User: The target is an LHH domain-containing protein from Bacillales, possibly just one domain of it: MEATLNLEPVKIEAVTLKSNEVVIDEGVNYKTLEEALTEASPEEIKIYEDAPLKETTVNSREVLTRTDIDYEAKDQFGRTNLERMEEGLAPLVDGEPIELHHIGQEMDSPLAELTRTEHRGEANYSVLHDAAKDSEINRTVFNLEKEAHWRARAEQIKTAGGIG

The starting design is a 90-residue minibinder: NEEKIKEIELRMRVVDMMINEIDSEDEIAHYVRKIIKSSSSEERKEFFKKLYDELNKIPETPDYKEDLKKFKKILKRGYKFLKKELKKLQ

The predicted pose of the binder on its target:
């Protein structure tokens, strides 16, 4: 915890995360889950069915979001998963950060929130990834997209939790 | 020279923390990005921008432990660079 917060010259003036919002420059509609999953193999669909996921909309995109996040669980620095998400960081499940996967591997694809094991483990990586399409995801844009995703998820949780 | 030494030592402490205490590629990248945006020092920004550019070159693979090692290798190179710069001032 203190390591990131004890950088006195670096911490001058909190940087607002609003200036880092992902700009979607096409004004394009995202593909729906129905469209993306229609093209998915039975093996890929089974990965999503076996994971604790539900359909949600985040930043105007359909997403398979996790149902097993403990938003109050703390990381090794004492931050809750909710606080991590407010900063644009992925929440931890079983101590590991949740990863975002583009269903169909295009920038306008829906997303799935997967554990490292679900996303990259064993045979799942090759089921979820077509090597010919790896270059279609712009990593710099995706890094900003991830941050915006988790911030939006945090806002959804706070709005729902603040009522309940 | 004393002000420059303190700046280099600060950067070394930050990089050392990322090497030893952060075990997520995304979190390392996120923290570096925040340092770049929040820093008032152009030298600090330039140093961390170079690190960030190198980190972004590392592709995601099924072997995420190895991917993290590659991230930390870049951070260790940055640390060694700072150590050399510190020696020049001492």
């Amino acid at each position: 915890m203190e390591a990131t917060l004890n950088l006195e010259p670096v911490k001058i003036e909190a940087v607002t995360l609003k200036s880092n919002e992902v700009v979607i420059d096409e004004g394009v509609n995202y593909k729906t889950l129905e469209e993306a999953l229609t093209e998915a193999s039975p093996e890929e669909i089974k990965i999503y069915e076996d994971a604790p996921l539900k359909e949600t909309t985040v930043n105007s995109r359909e997403v398979l979001t996790r149902t097993d996040i403990d938003y109050e669980a703390k990381d090794q620095f004492g931050r809750t998963n909710l606080e991590r998400m407010e900063e644009g960081l992925a929440p931890l499940v079983d101590g590991e950060p949740i990863e975002l996967h583009h269903i169909g591997q295009e920038m306008d694809s829906p997303l799935a929130e997967l554990t490292r094991t679900e996303h990259r483990g064993e045979a799942n990586y090759s089921v979820l990834h077509d090597a010919a399409k790896d270059s279609e995801i712009n990593r710099t844009v995706f890094n900003l997209e991830k941050e915006a995703h988790w911030r939006a998820r945090a806002e959804q949780i706070k709005t729902a939790g603040g009522i309940g | 020279n004393e002000e420059k030494i303190k700046e280099i030592e600060l950067r070394m402490r930050v990089v050392d923390m990322m090497i030893n205490e952060i075990d997520s590629e995304d979190e390392i990248a996120h923290y570096v990005r925040k340092i770049i945006k929040s820093s008032s020092s152009e030298e600090r920004k330039e140093f961390f921008k170079k690190l960030y550019d190198e980190l972004n070159k590392i592709p995601e693979t099924p072997d995420y432990k190895e991917d993290l090692k590659k991230f930390k290798k870049i951070l260790k190179r940055g640390y060694k660079f700072l150590k050399k710069e510190l020696k020049k001032l001492q």

What is the site like?

Advisor: It is a largely helical, charged surface, including target R84, E87, R116, R120, K146 and E147, with R79 and L89 in loops. All structures and outcomes here are computed, with no experiment behind them.

User: I need a candidate at least as good as the template, our best design so far. Does D26L/K57H clear that bar?

Advisor: No, it is predicted to fall far short. Binder D26, in helix 2, loses the charge it pairs with target K146, while K57, in helix 3, has no lasting contact to lose. The candidate cannot be placed reliably, and neither mutation can be singled out.

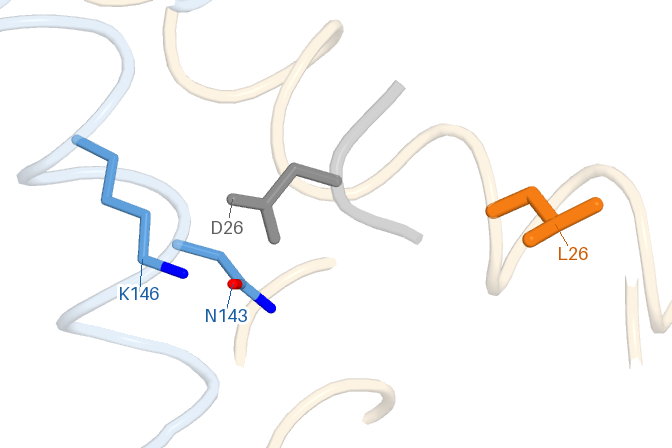
D26L, overlaid on the template's pose near target N143 and K146, with the old side chain gray, the new one orange and target residues blue. Here and below, any dashes link polar atoms that lie close in one sampled model; a bond that most other predictions lack is treated as absent in the text.

User: D26Y would impair recognition. True?

Advisor: Not true; predicted recognition holds steady. Tyrosine rests against target N143 and K146 and hydrogen-bonds to the backbone of G88 and E147. This may offset losing the salt bridge and binder N56's hydrogen bond to target N143.

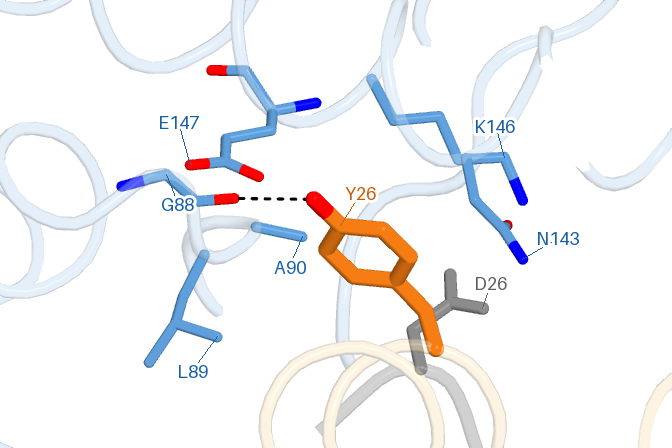
D26Y near target G88, N143, K146 and E147.

User: Can E25L/E60Y be regarded as beneficial?

Advisor: No, it is modelled as detrimental, with no dependable placement. In the template, binder E25 in helix 2 pairs with target R116, and loop residue E60 with target R120. Removing both acids plausibly leaves those arginines poorly matched.

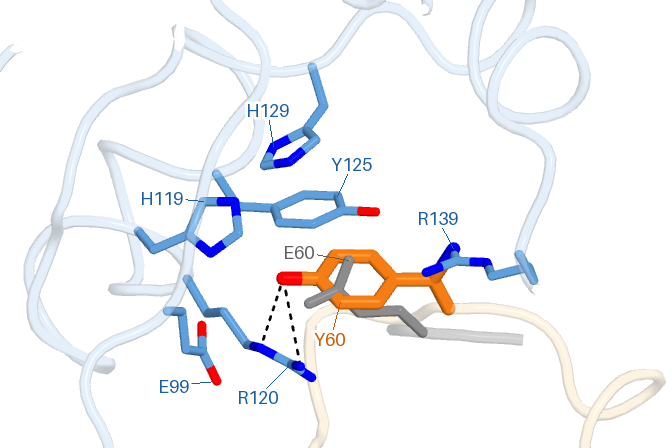
E60Y near target E99, R120 and Y125.

User: Does M17F/E25D improve binding over the template?

Advisor: No, predicted binding is on a par. F17, in helix 1, reaches target L5 and F77, where methionine makes no regular contact. D25 stays acidic and pairs with target R139 instead of R116, while binder E60 loses its backbone hydrogen bond to target Y125.

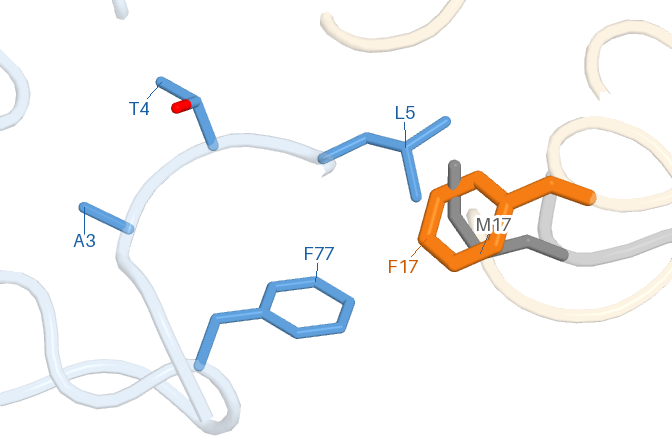
M17F near target L5 and F77.

User: Does S38V/E60R at least match the template?

Advisor: No, it is expected to fall short, and the binder repositions. In helix 2, S38 grazes target I12, while valine finds no regular partner. R60 still lies against target R120 but loses the salt bridge and approaches target R139 and K146, suggesting repulsion.

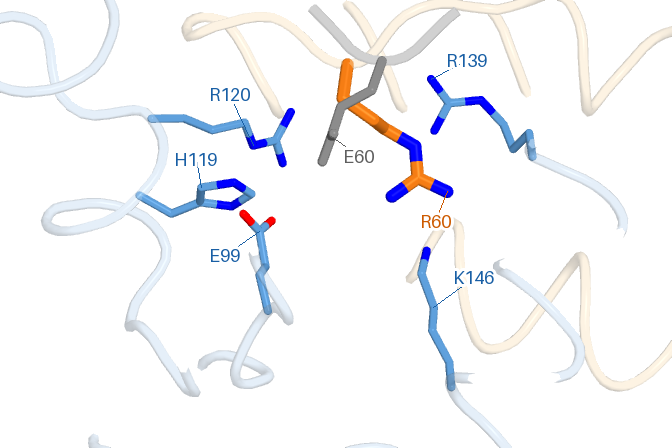
E60R near target R120, R139 and K146.

User: Would V14W weaken recognition?

Advisor: No, recognition is predicted to improve. In helix 1, valine brushes target L7 and tryptophan only brushes V10, which explains little. Elsewhere, binder E60 gains a hydrogen bond to target H119. This candidate becomes the template.

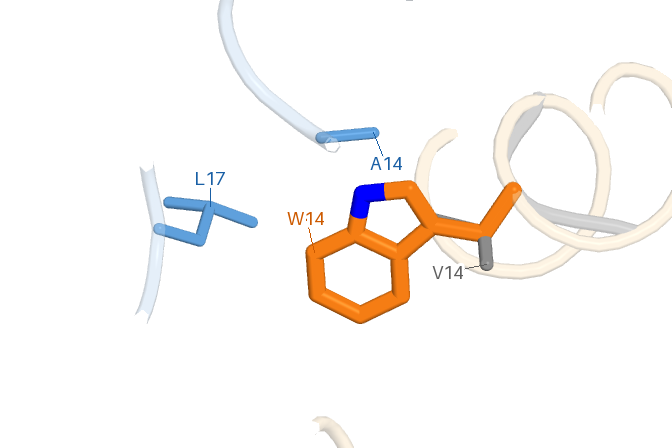
V14W near target A14 and L17, with the old binder overlaid on the new pose.

User: Is Y64E beneficial for engaging the target?

Advisor: No, it is predicted to be highly detrimental, leaving no trustworthy pose. Binder Y64, in helix 4, lies against target R116 and R120. Arginines offer flat faces as well as charge, and an acid apparently cannot replace the ring here.

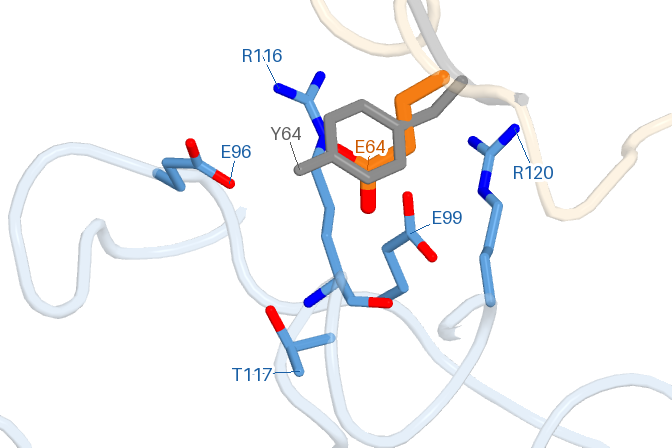
Y64E, overlaid on the template's pose near target R116 and R120.

User: Is binding improved with D16T/D26N?

Advisor: No, predicted binding declines sharply. T16, in helix 1, skims target M1, where aspartate has no regular partner. N26 trades the salt bridge to target K146 for a hydrogen bond. Binder H30 loses contact with target E87, and binder E60 with target H119. Since D26Y is tolerated, lost charge alone is an incomplete explanation.

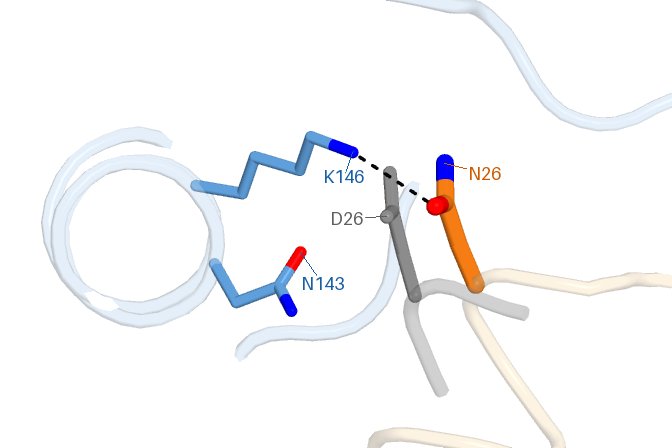
D26N near target N143 and K146.

User: Is E25S at least as good as the template?

Advisor: No, it falls short in the prediction. In this template, binder E25 pairs with target R120, despite sitting near acidic E99. Serine holds no contact and the binder moves, losing E60's hydrogen bonds to target H119 and Y125 and D67's salt bridge to target R120. An acid here seems to help anchor the pose.

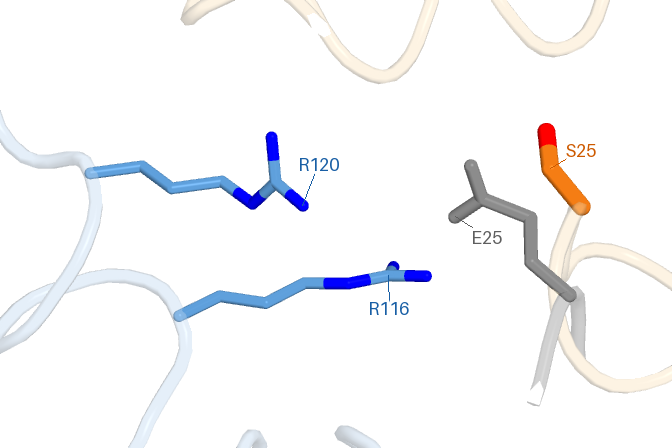
E25S near target R116 and R120.

User: Y64W would impair recognition. Is that so?

Advisor: No, modelled recognition stays level. Tryptophan keeps contact with target R116 and R120 and adds T117, consistent with a preference for an aromatic ring. As the binder resettles, its E21 meets target F77, but its H30, R33 and N56 lose contacts with target E87, E147 and T140, respectively.

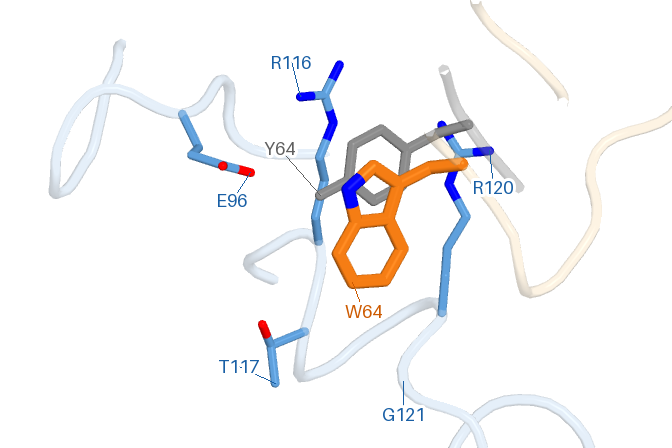
Y64W near target R116, T117 and R120.

User: Does D16S/E60R count as beneficial?

Advisor: No, it is computed to be detrimental. S16 gains only a glancing contact with target E2. The binder shifts, and R60 loses glutamate's links to target H119, R120 and Y125 while nearing K146. Charge reversal again looks unfavorable, though it is never tested alone.

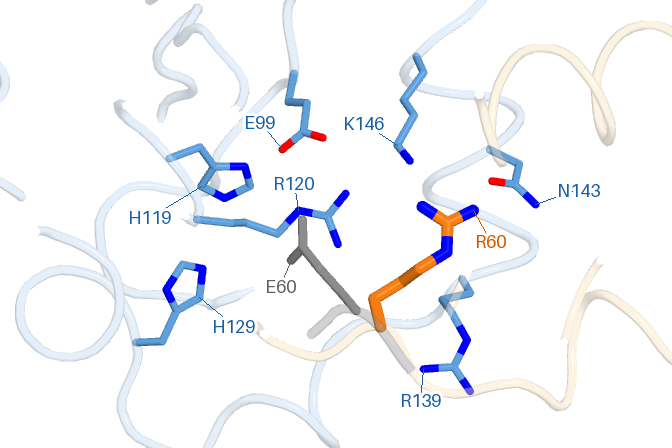
E60R near target H119, R120 and K146.

User: Does D16E bind better than the template?

Advisor: No, predicted binding is comparable. Neither acid engages the target consistently, and binder E60's hydrogen bond to target H119 disappears at no evident cost.

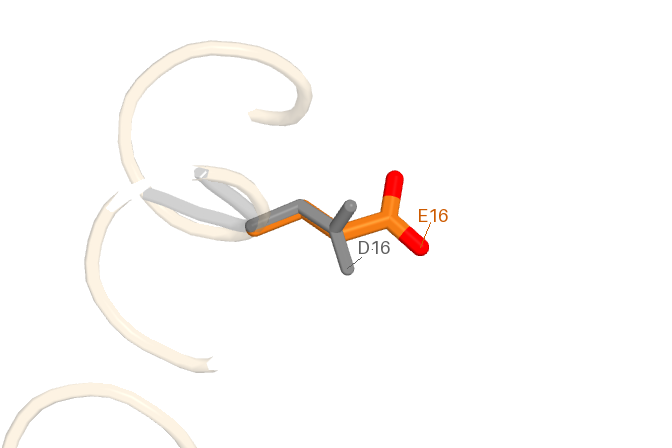
D16E, with the old binder overlaid on the new pose and no target residue close enough to draw.

User: Does D16Y/H30K meet the template's standard?

Advisor: No, it is predicted to miss by a wide margin, and its placement is uncertain. Binder D16 has no regular partner, but H30, in helix 2, nestles against target E87 and L89 and hydrogen-bonds to E147. Lysine may lack the ring's fit, though D16Y could also contribute.

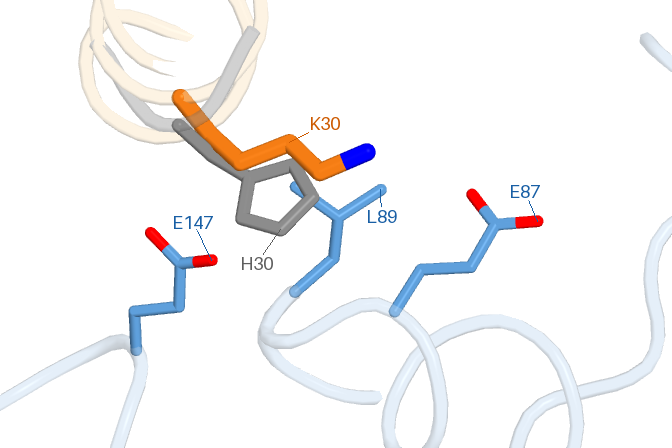
H30K near target E87, L89 and E147.

User: K37L/E66K would harm recognition. True?

Advisor: Not true; recognition is expected to improve. L37, in helix 2, makes a hydrophobic contact with target L17 that the template's lysine lacks. Position 66, in helix 4, has no lasting contact either way. Binder I22 gains target F77, while binder R33 and E60 let go of target N143 and H119. The added nonpolar contact may help, but credit belongs to the pair, which joins V14W in the template.

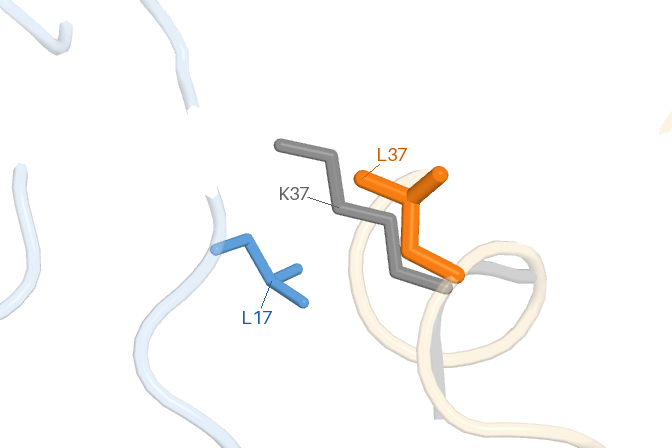
K37L near target L17, with the old binder overlaid on the new pose.

User: Can R11K/K72R be considered beneficial?

Advisor: Yes, it is predicted to be highly beneficial, and both mutations are kept. Neither position, in helices 1 and 4, holds a target contact before or after. The binder reorients, bringing M17 against target F77 and S24 against target P97. Binder E25 loses a salt bridge to target R116 and nears E99, and binder Y64 leaves target R120. The contacts do not explain how these conservative swaps help.

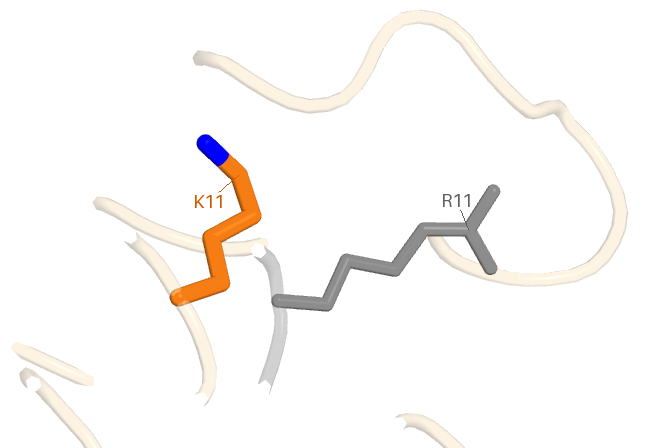
R11K, with no target residue close enough to draw.

User: Which design is best overall?

Advisor: R11K/V14W/K37L/E66K/K72R is predicted to be far better than the start, with a confidently modelled interface: NEEKIKEIELKMRWVDMMINEIDSEDEIAHYVRKIILSSSSEERKEFFKKLYDELNKIPETPDYKKDLKKFRKILKRGYKFLKKELKKLQ

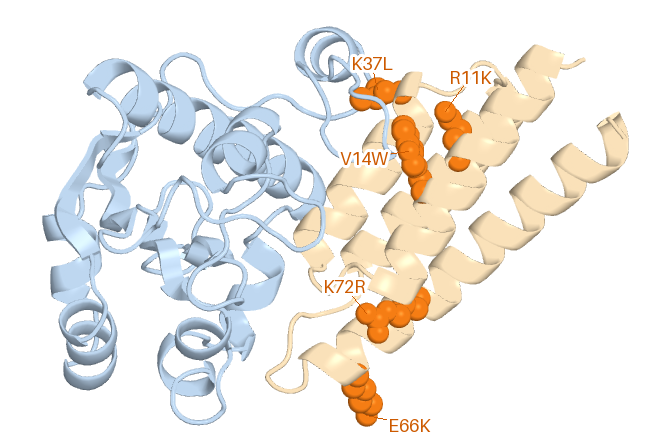
The final complex, with the target pale blue, the binder pale orange and side chains that differ from the start as orange spheres.

User: What does this target want from a binder?

Advisor: The predictions favor acids facing its basic residues: binder E25 and D67 at target R120, E27 at R79 and R84, and D26 at K146, where tyrosine also serves. Binder R33 and K34 complement target E147 and E87. Position 64 favors an aromatic ring against target R116, and position 30 appears suited to histidine beside target L89 and E147.

Binder M17, E21 and I22 cover target F77, while binder Y52 and N56 hydrogen-bond to target N143. Several of these roles rest on modelled contacts alone, and swaps away from the interface can also matter.

The clearest mutations to avoid are Y64E and E25S. Replacing E60 with arginine or tyrosine, D26 with leucine or asparagine, or H30 with lysine also looks risky, although each is seen only alongside another mutation.